# Swaps in a minibinder against serine/threonine-protein kinase B

The target is serine/threonine-protein kinase B from Roseovarius.

Target sequence: MTRPLALAACLMALATPTFSDSTELSDTGSCPGCDLTKAAFAGQAFVGANLIGATLEDSDFSTTDLFLAQLDEARADRINLRNASLKAATFVGASLRDADFRGADLSGARLKDADITNARFDGAILCNTVMPDGELSRETCR

Starting binder: GVDKAMERVKKKLKEKGLTKVSNLFKKNMEEVYEDVKEEFKDELSEEEIEELVEEAVLEIVDDV

Predicted complex (target, then binder):
């Protein structure tokens, strides 16, 4: 444990999620309301994770297993979810502006009331997906 | 409701080692059911809505 004491303010300025927030998600699989801005979790598994109200802007969750994850009310603009499994995940009321869902599997996911402005869905599976307006999408079922 | 599908869902989740998320899966799919019911309340009976969502639920769990 060798952190420079004189740089406490600099550690805050380095703008990575605090050790405790990233560690809480990694250790428990949940981190509601946490600040995970710019966090890097690509390829990891967080099945059933509680991330309600978390701040996830600019974070990398590409190729993660987020089956049943709860991201309601999350602030997740520009989140990288490329090729993630988001089956049955919830994003009710989440901010997902400019989010990257390319190749993601959103089967059974709920995006009701989410803001998906400029989000990218190229190659995503939107089968039985509840869209922001409440409409059920079945066009990419396979 | 998704109750009719849940016995088969629990069996499939057990096969995948995911027994502990059964209640969360049920909760999330019940929320999907309510959204679908609100959207289709003037077009489909409640029974037809249940069948649509049960089929969806089984398709999702088969793929996990």
């Amino acid at each position: 444990m060798t952190r420079p004491l004189a740089l406490a303010a600099c550690l805050m300025a380095l703008a990575t999620p605090t050790f405790s927030d990233s560690t809480e998600l990694s250790d428990t699989g949940s981190c509601p309301g946490c600040d995970l801005t710019k966090a890097a979790f690509a390829g990891q598994a967080f099945v059933g994770a509680n991330l309600i109200g978390a701040t996830l802007e600019d974070s990398d969750f590409s190729t993660t297993d987020l089956f049943l994850a709860q991201l309601d009310e999350a602030r997740a603009d520009r989140i990288n979810l490329r090729n993630a499994s988001l089956k049955a995940a919830t994003f009710v009321g989440a901010s997902l502006r400019d989010a990257d869902f390319r190749g993601a599997d959103l089967s059974g996911a709920r995006l009701k009331d989410a803001d998906i402005t400029n989000a990218r869905f190229d190659g995503a599976i939107l089968c039985n997906t509840v869209m922001p307006d409440g409409e059920l999408s079945r066009e990419t079922c396979r | 409701g998704v109750d009719k599908a849940m016995e088969r869902v629990k069996k499939k989740l057990k096969e995948k080692g995911l027994t502990k998320v059964s209640n969360l899966f049920k909760k999330n799919m019940e929320e999907v059911y309510e959204d679908v019911k609100e959207e289709f309340k003037d077009e489909l009976s409640e029974e037809e809505i249940e069948e649509l969502v049960e089929e969806a639920v089984l398709e999702i769990v088969d793929d996990v």

All structures and binding effects here are computed rather than measured.

## Met6Phe + Asn23Glu

What happens when binder helix 1 gains a ring and helix 2 an acid? The mutant is computed to be highly unfavorable, so the starting design remains the current lead. Neither original residue touches the target steadily, yet the mutant has no reliable placement. The contacts do not explain this.

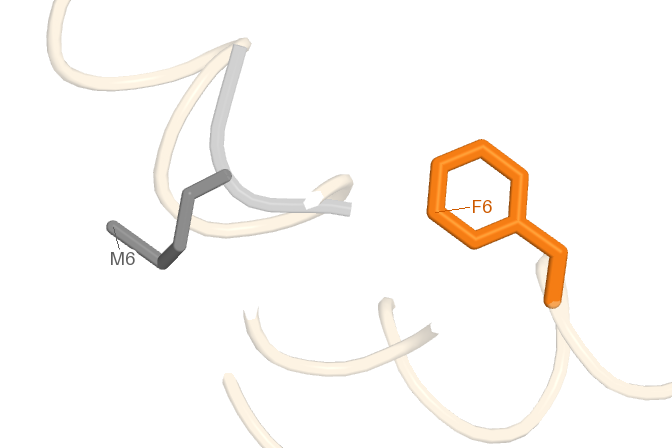
Met6Phe overlaid on the earlier pose, old side chain gray and new orange, with no target residue (otherwise blue) near enough to draw. The close-ups each come from a single predicted structure, whose polar contacts are dashed; a bond that most other predictions lack is treated as absent in the text.

## Met29Trp + Glu39His

How do two aromatic side chains fare in helix 2? By the score, they are far inferior. Met29 lies against target Ala88 and Gly108, while Glu39 hydrogen-bonds to the backbone of target Leu136. Histidine removes a negative charge near target Glu135, but no dependable binding mode emerges, possibly because tryptophan is too bulky.

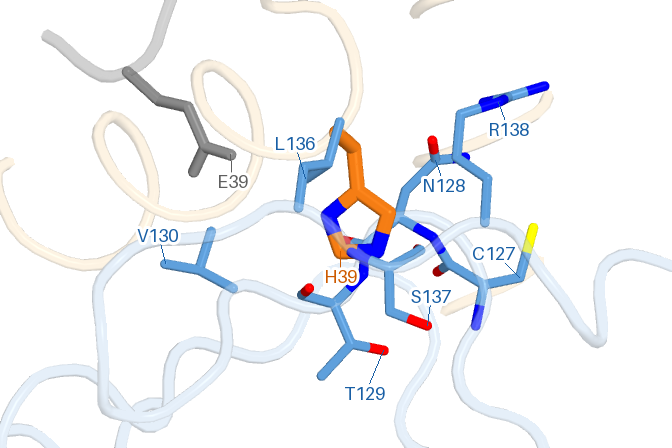
Glu39His overlaid on the earlier pose, near target Asn128, Val130 and Leu136.

## Phe25Ala + Val32Tyr

What if helix 2 loses one ring and gains another two turns along? This is computed to be highly favorable, and the mutant becomes the current lead.

Phe25 touches target Phe67, Leu68 and Ala88, whereas alanine reaches only Leu68. Tyr32 keeps valine's contacts with target Arg110 and Val130, adds Gly108 and Leu136, and hydrogen-bonds to the Asn128 backbone. Binder Met29, Glu31 and Val36 lose some packing. Tyrosine's reach and hydroxyl plausibly outweigh the losses, though neither swap is tested alone.

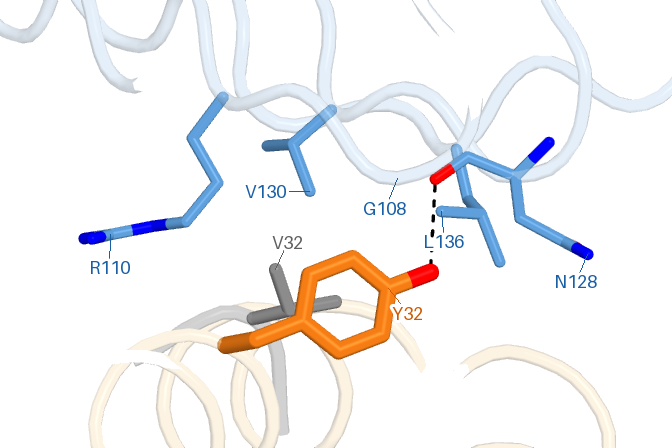
Val32Tyr among target Gly108, Arg110, Asn128, Val130 and Leu136.

## Asp35Met + Leu52Asp

What comes of removing an acid from helix 2 and adding one to helix 3? The result is far inferior by the score, with no trustworthy placement. In the current lead, Asp35 forms a salt bridge with target Arg110 and Leu52 touches target Leu136. Methionine cannot form that bridge, and aspartate probably suits a nonpolar neighbor poorly.

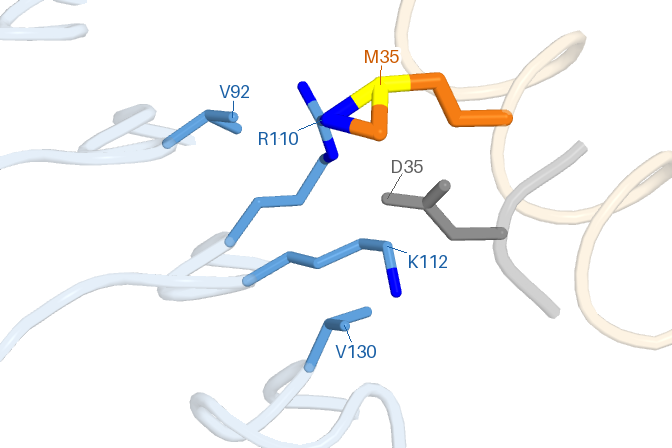
Asp35Met near target Val92, Arg110, Lys112 and Val130.

## Asn28Gln + Ile60Val

Does one carbon more in helix 2 and one fewer in helix 3 matter? These swaps are computed to be strongly unfavorable, leaving the binder's position uncertain. Asn28 hydrogen-bonds to the backbone of target Ala88, and Ile60 rests on target Lys87, Ser107 and Gly108. Either fit may depend on side-chain length.

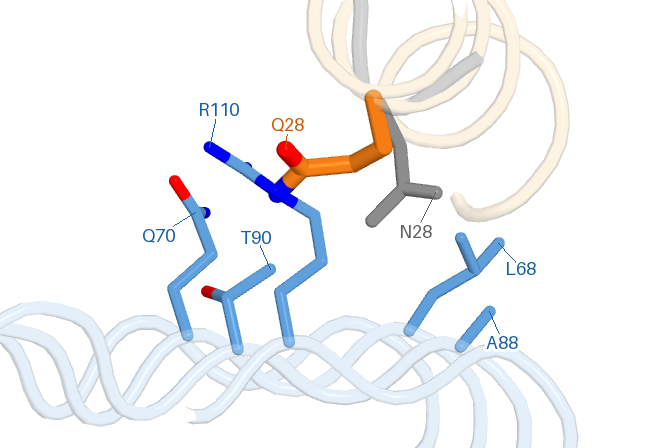
Asn28Gln overlaid on the earlier pose, near target Leu68, Gln70 and Ala88.

## Ala56Asn + Ile60Tyr

How does helix 3 take two larger, more polar residues? The mutant is inferior by the score. Ala56 touches target Asn128; asparagine hydrogen-bonds to it and meets target Gly108. Tyr60 keeps isoleucine's contact with target Lys87 but trades Ser107 and Gly108 for Phe67 and a hydrogen bond to Asp65. The binder sits differently, so the new bonds may come at the expense of overall fit.

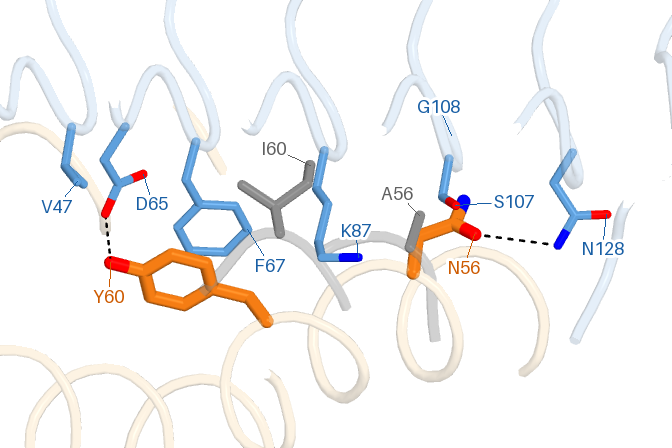
Ala56Asn + Ile60Tyr near target Asp65, Phe67, Lys87 and Asn128, with the old binder overlaid on the new pose.

## Asn28Arg + Tyr33Leu

What do arginine and leucine bring to helix 2? Together they are computed to be very unfavorable. Arg28 gives up the bond to the backbone of target Ala88 for one to target Gln70, while binder position 33 has no steady contact either way. The binder shifts: Met29 and Tyr32 gain contacts, but Leu13, Val21 and Leu24 lose target Phe67, Leu68 and Gln70, respectively. Both longer replacements for Asn28 thus hint that its short reach matters.

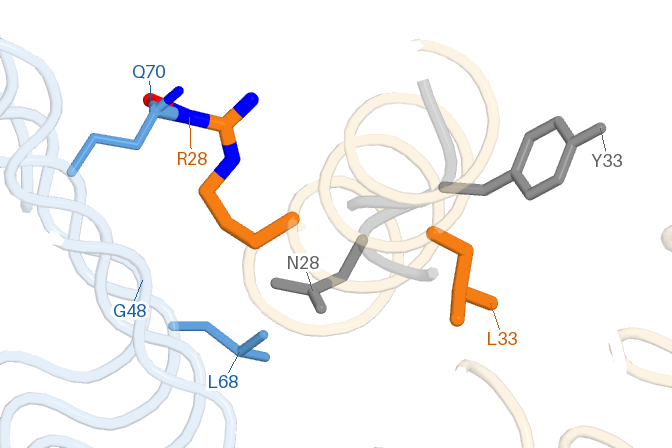
Asn28Arg + Tyr33Leu with target Gly48, Leu68 and Gln70, the old binder overlaid on the new pose.

## Ala25Gly + Phe40Tyr

What if helix 2 sheds a methyl group and gains a hydroxyl? By the score, this mutant is far inferior, and its placement is unresolved. Ala25 touches target Leu68, and Phe40 touches target Leu136. Glycine has no side chain to offer and may also loosen the helix, though tyrosine could share responsibility.

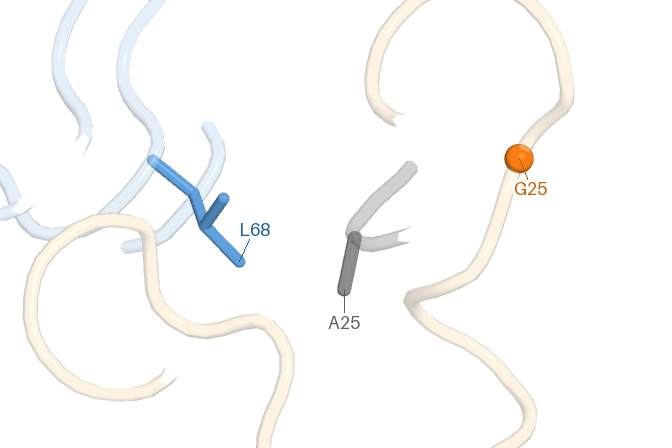
Ala25Gly overlaid on the earlier pose, beside target Leu68.

## Leu18Phe + Val21Arg

How does the binder's first loop respond to a ring and a positive charge? The pair is computed to be highly unfavorable and yields no convincing complex. Leu18 and Val21 cover target Phe67 and Leu68, respectively, a nonpolar patch that may accommodate added bulk or charge poorly.

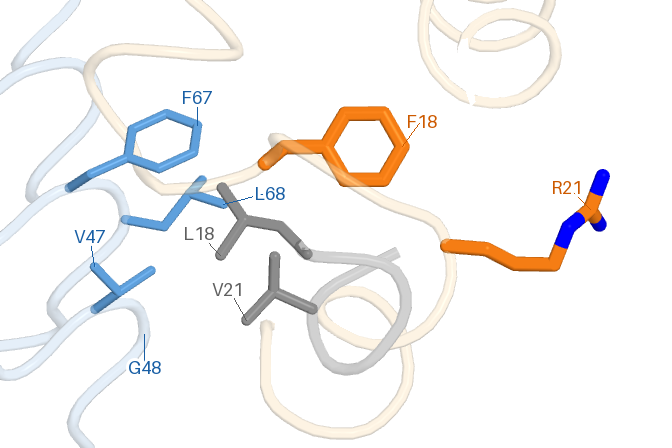
Leu18Phe + Val21Arg overlaid on the earlier pose, near target Val47, Gly48, Phe67 and Leu68.

## Tyr32Phe + Val64Ile

What follows from deleting a hydroxyl in helix 2 and enlarging the last residue? The mutant is greatly inferior by the score and cannot be placed reliably. Phenylalanine lacks the hydroxyl with which tyrosine can bond to the backbone of target Asn128. That is a plausible cause, although Val64, which touches target Phe67, changes too.

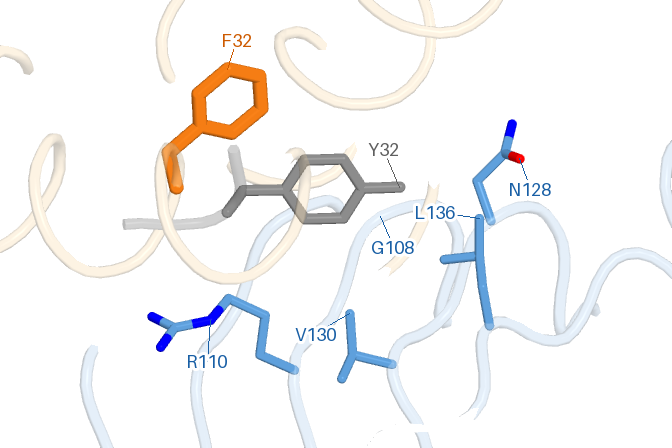
Tyr32Phe overlaid on the earlier pose, near target Arg110, Asn128 and Val130.

## Glu31Trp + Asp63Tyr

How do aromatics compare with acids in helices 2 and 3? Here they are computed to be strongly unfavorable. Trp31 lies against target Thr90 and Arg110 but forfeits glutamate's salt bridge to the latter. Tyr63 only grazes target Lys87, where aspartate packs. Binder Tyr32 also loses its Arg110 contact and Asn128 hydrogen bond on the target, so the disruption seems to spread.

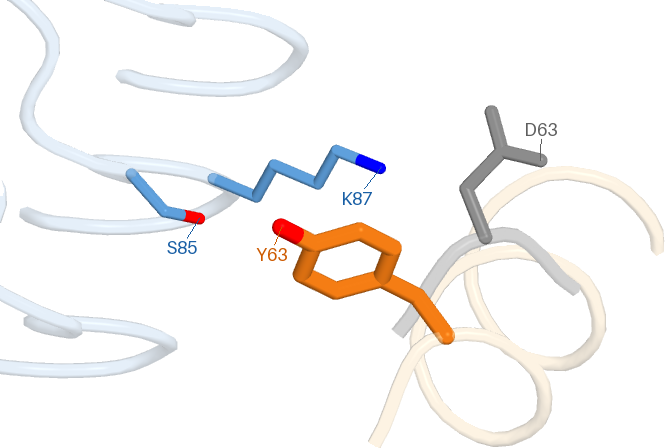
Asp63Tyr near target Ser85 and Lys87.

## Phe40Lys + Val57Phe

What if a ring gives way to lysine in helix 2 while helix 3 gains one? This mutant is superior by the score and becomes the current lead.

Val57 has no steady target contact, but phenylalanine reaches target Ala88. Lys40 gives up the contact with target Leu136, as does binder Tyr32, which now packs against target Asn128. Binder Ile60 gains target Phe67. The added nonpolar packing may explain the gain, but the two swaps cannot be separated.

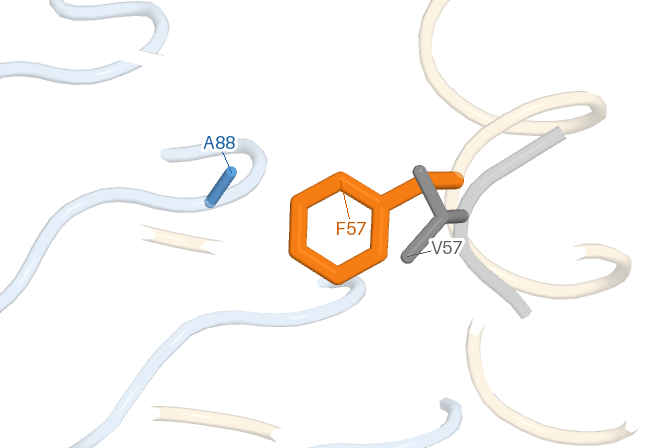
Val57Phe beside target Ala88.

## Leu24Phe + Leu52Met

What is the effect of replacing a leucine in each of helices 2 and 3? It is computed to be unfavorable. Leu24 touches target Gly48, Leu68 and Gln70, while phenylalanine keeps only Gly48. Leu52 rests on target Leu136, whereas methionine merely brushes it and Arg138. Shape appears to count as well as hydrophobicity.

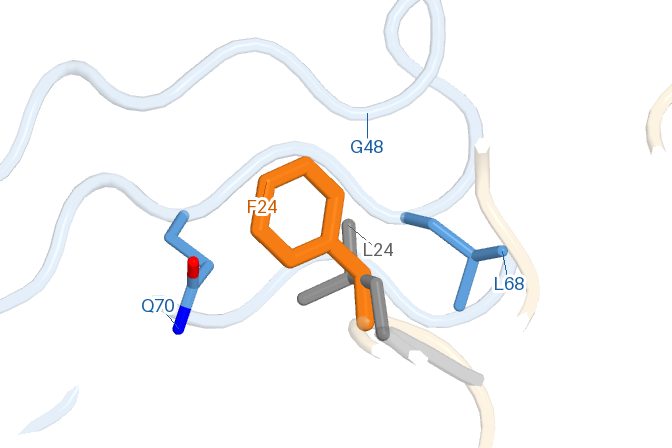
Leu24Phe near target Gly48, Leu68 and Gln70.

## Leu13Gln + Lys27Gln

How does glutamine fare in helices 1 and 2? The score puts this mutant as far inferior to the current lead. Position 27 skims target Gln70 before and after. Gln13, however, loses leucine's contact with target Phe67; binder Leu18 also leaves Phe67, and Phe57 leaves target Ala88. A polar residue at 13 likely unsettles this hydrophobic cluster.

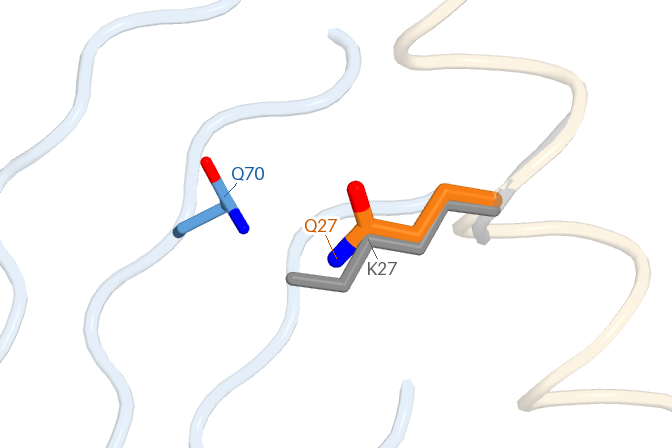
Lys27Gln beside target Gln70.

## Leu18Tyr + Asp35Trp

What do large aromatics do in the first loop and helix 2? They are computed to be very unfavorable. Position 18 moves from target Phe67 to Val47. Trp35 touches target Lys112, Val130 and Gly134, bonding to the Gly134 backbone, but aspartate's salt bridges to target Arg110 and Lys112 vanish, as does binder Glu38's bridge to Lys112. The new contacts apparently cannot repay those losses.

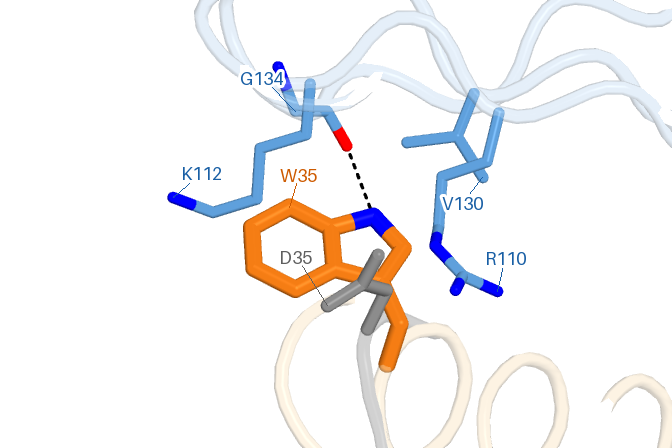
Asp35Trp among target Arg110, Lys112, Val130 and Gly134.

## Leu18Ile + Tyr32Ile

How does isoleucine serve in the first loop and helix 2? The outcome is far inferior by the score. Ile18 still touches target Phe67. Ile32 keeps only target Gly108, losing Arg110, Val130 and Asn128 along with the hydrogen bond, which makes it the likelier cause.

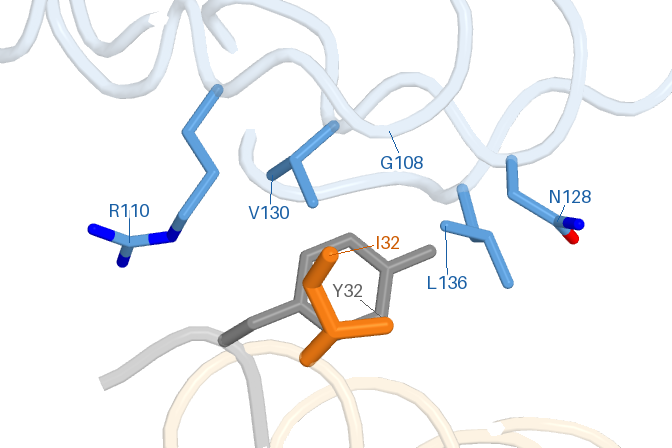
Tyr32Ile near target Gly108, Arg110, Asn128 and Val130.

## Phe25Ala + Val32Tyr + Phe40Lys + Val57Phe

The best design carries these four swaps. It is far superior to the start by the score, and its interface is predicted with confidence.

Final binder: GVDKAMERVKKKLKEKGLTKVSNLAKKNMEEYYEDVKEEKKDELSEEEIEELVEEAFLEIVDDV

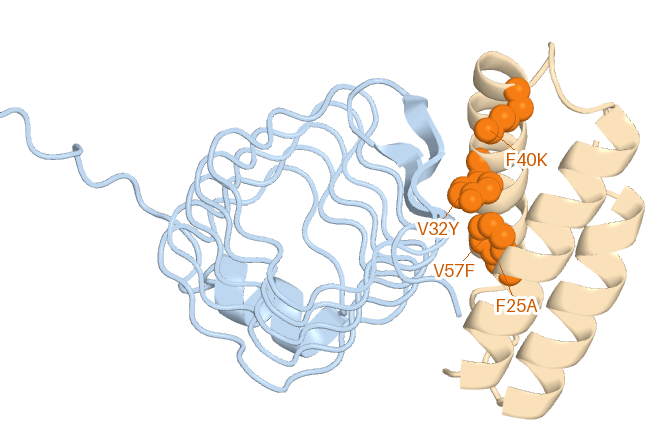
The final complex, target pale blue and binder pale orange, with the swapped side chains as orange spheres.

Because the swaps come in pairs, preferences at single positions are inferences. The predictions favor tyrosine at binder position 32 and asparagine at 28, bonded to the target backbone at Asn128 and Ala88, respectively. They favor acids at binder positions 31, 35 and 38, facing target Arg110 and Lys112.

They also favor nonpolar cover: binder Leu13, Leu18, Val21, Leu24, Ala25 and Ile60 around target Phe67 and Leu68, Phe57 on target Ala88, and Leu52 on target Leu136. They argue against polar residues at these sites, glycine at 25, longer side chains at 28, aromatics replacing the acids or the leucines at 18 and 24, and losing the hydroxyl at 32.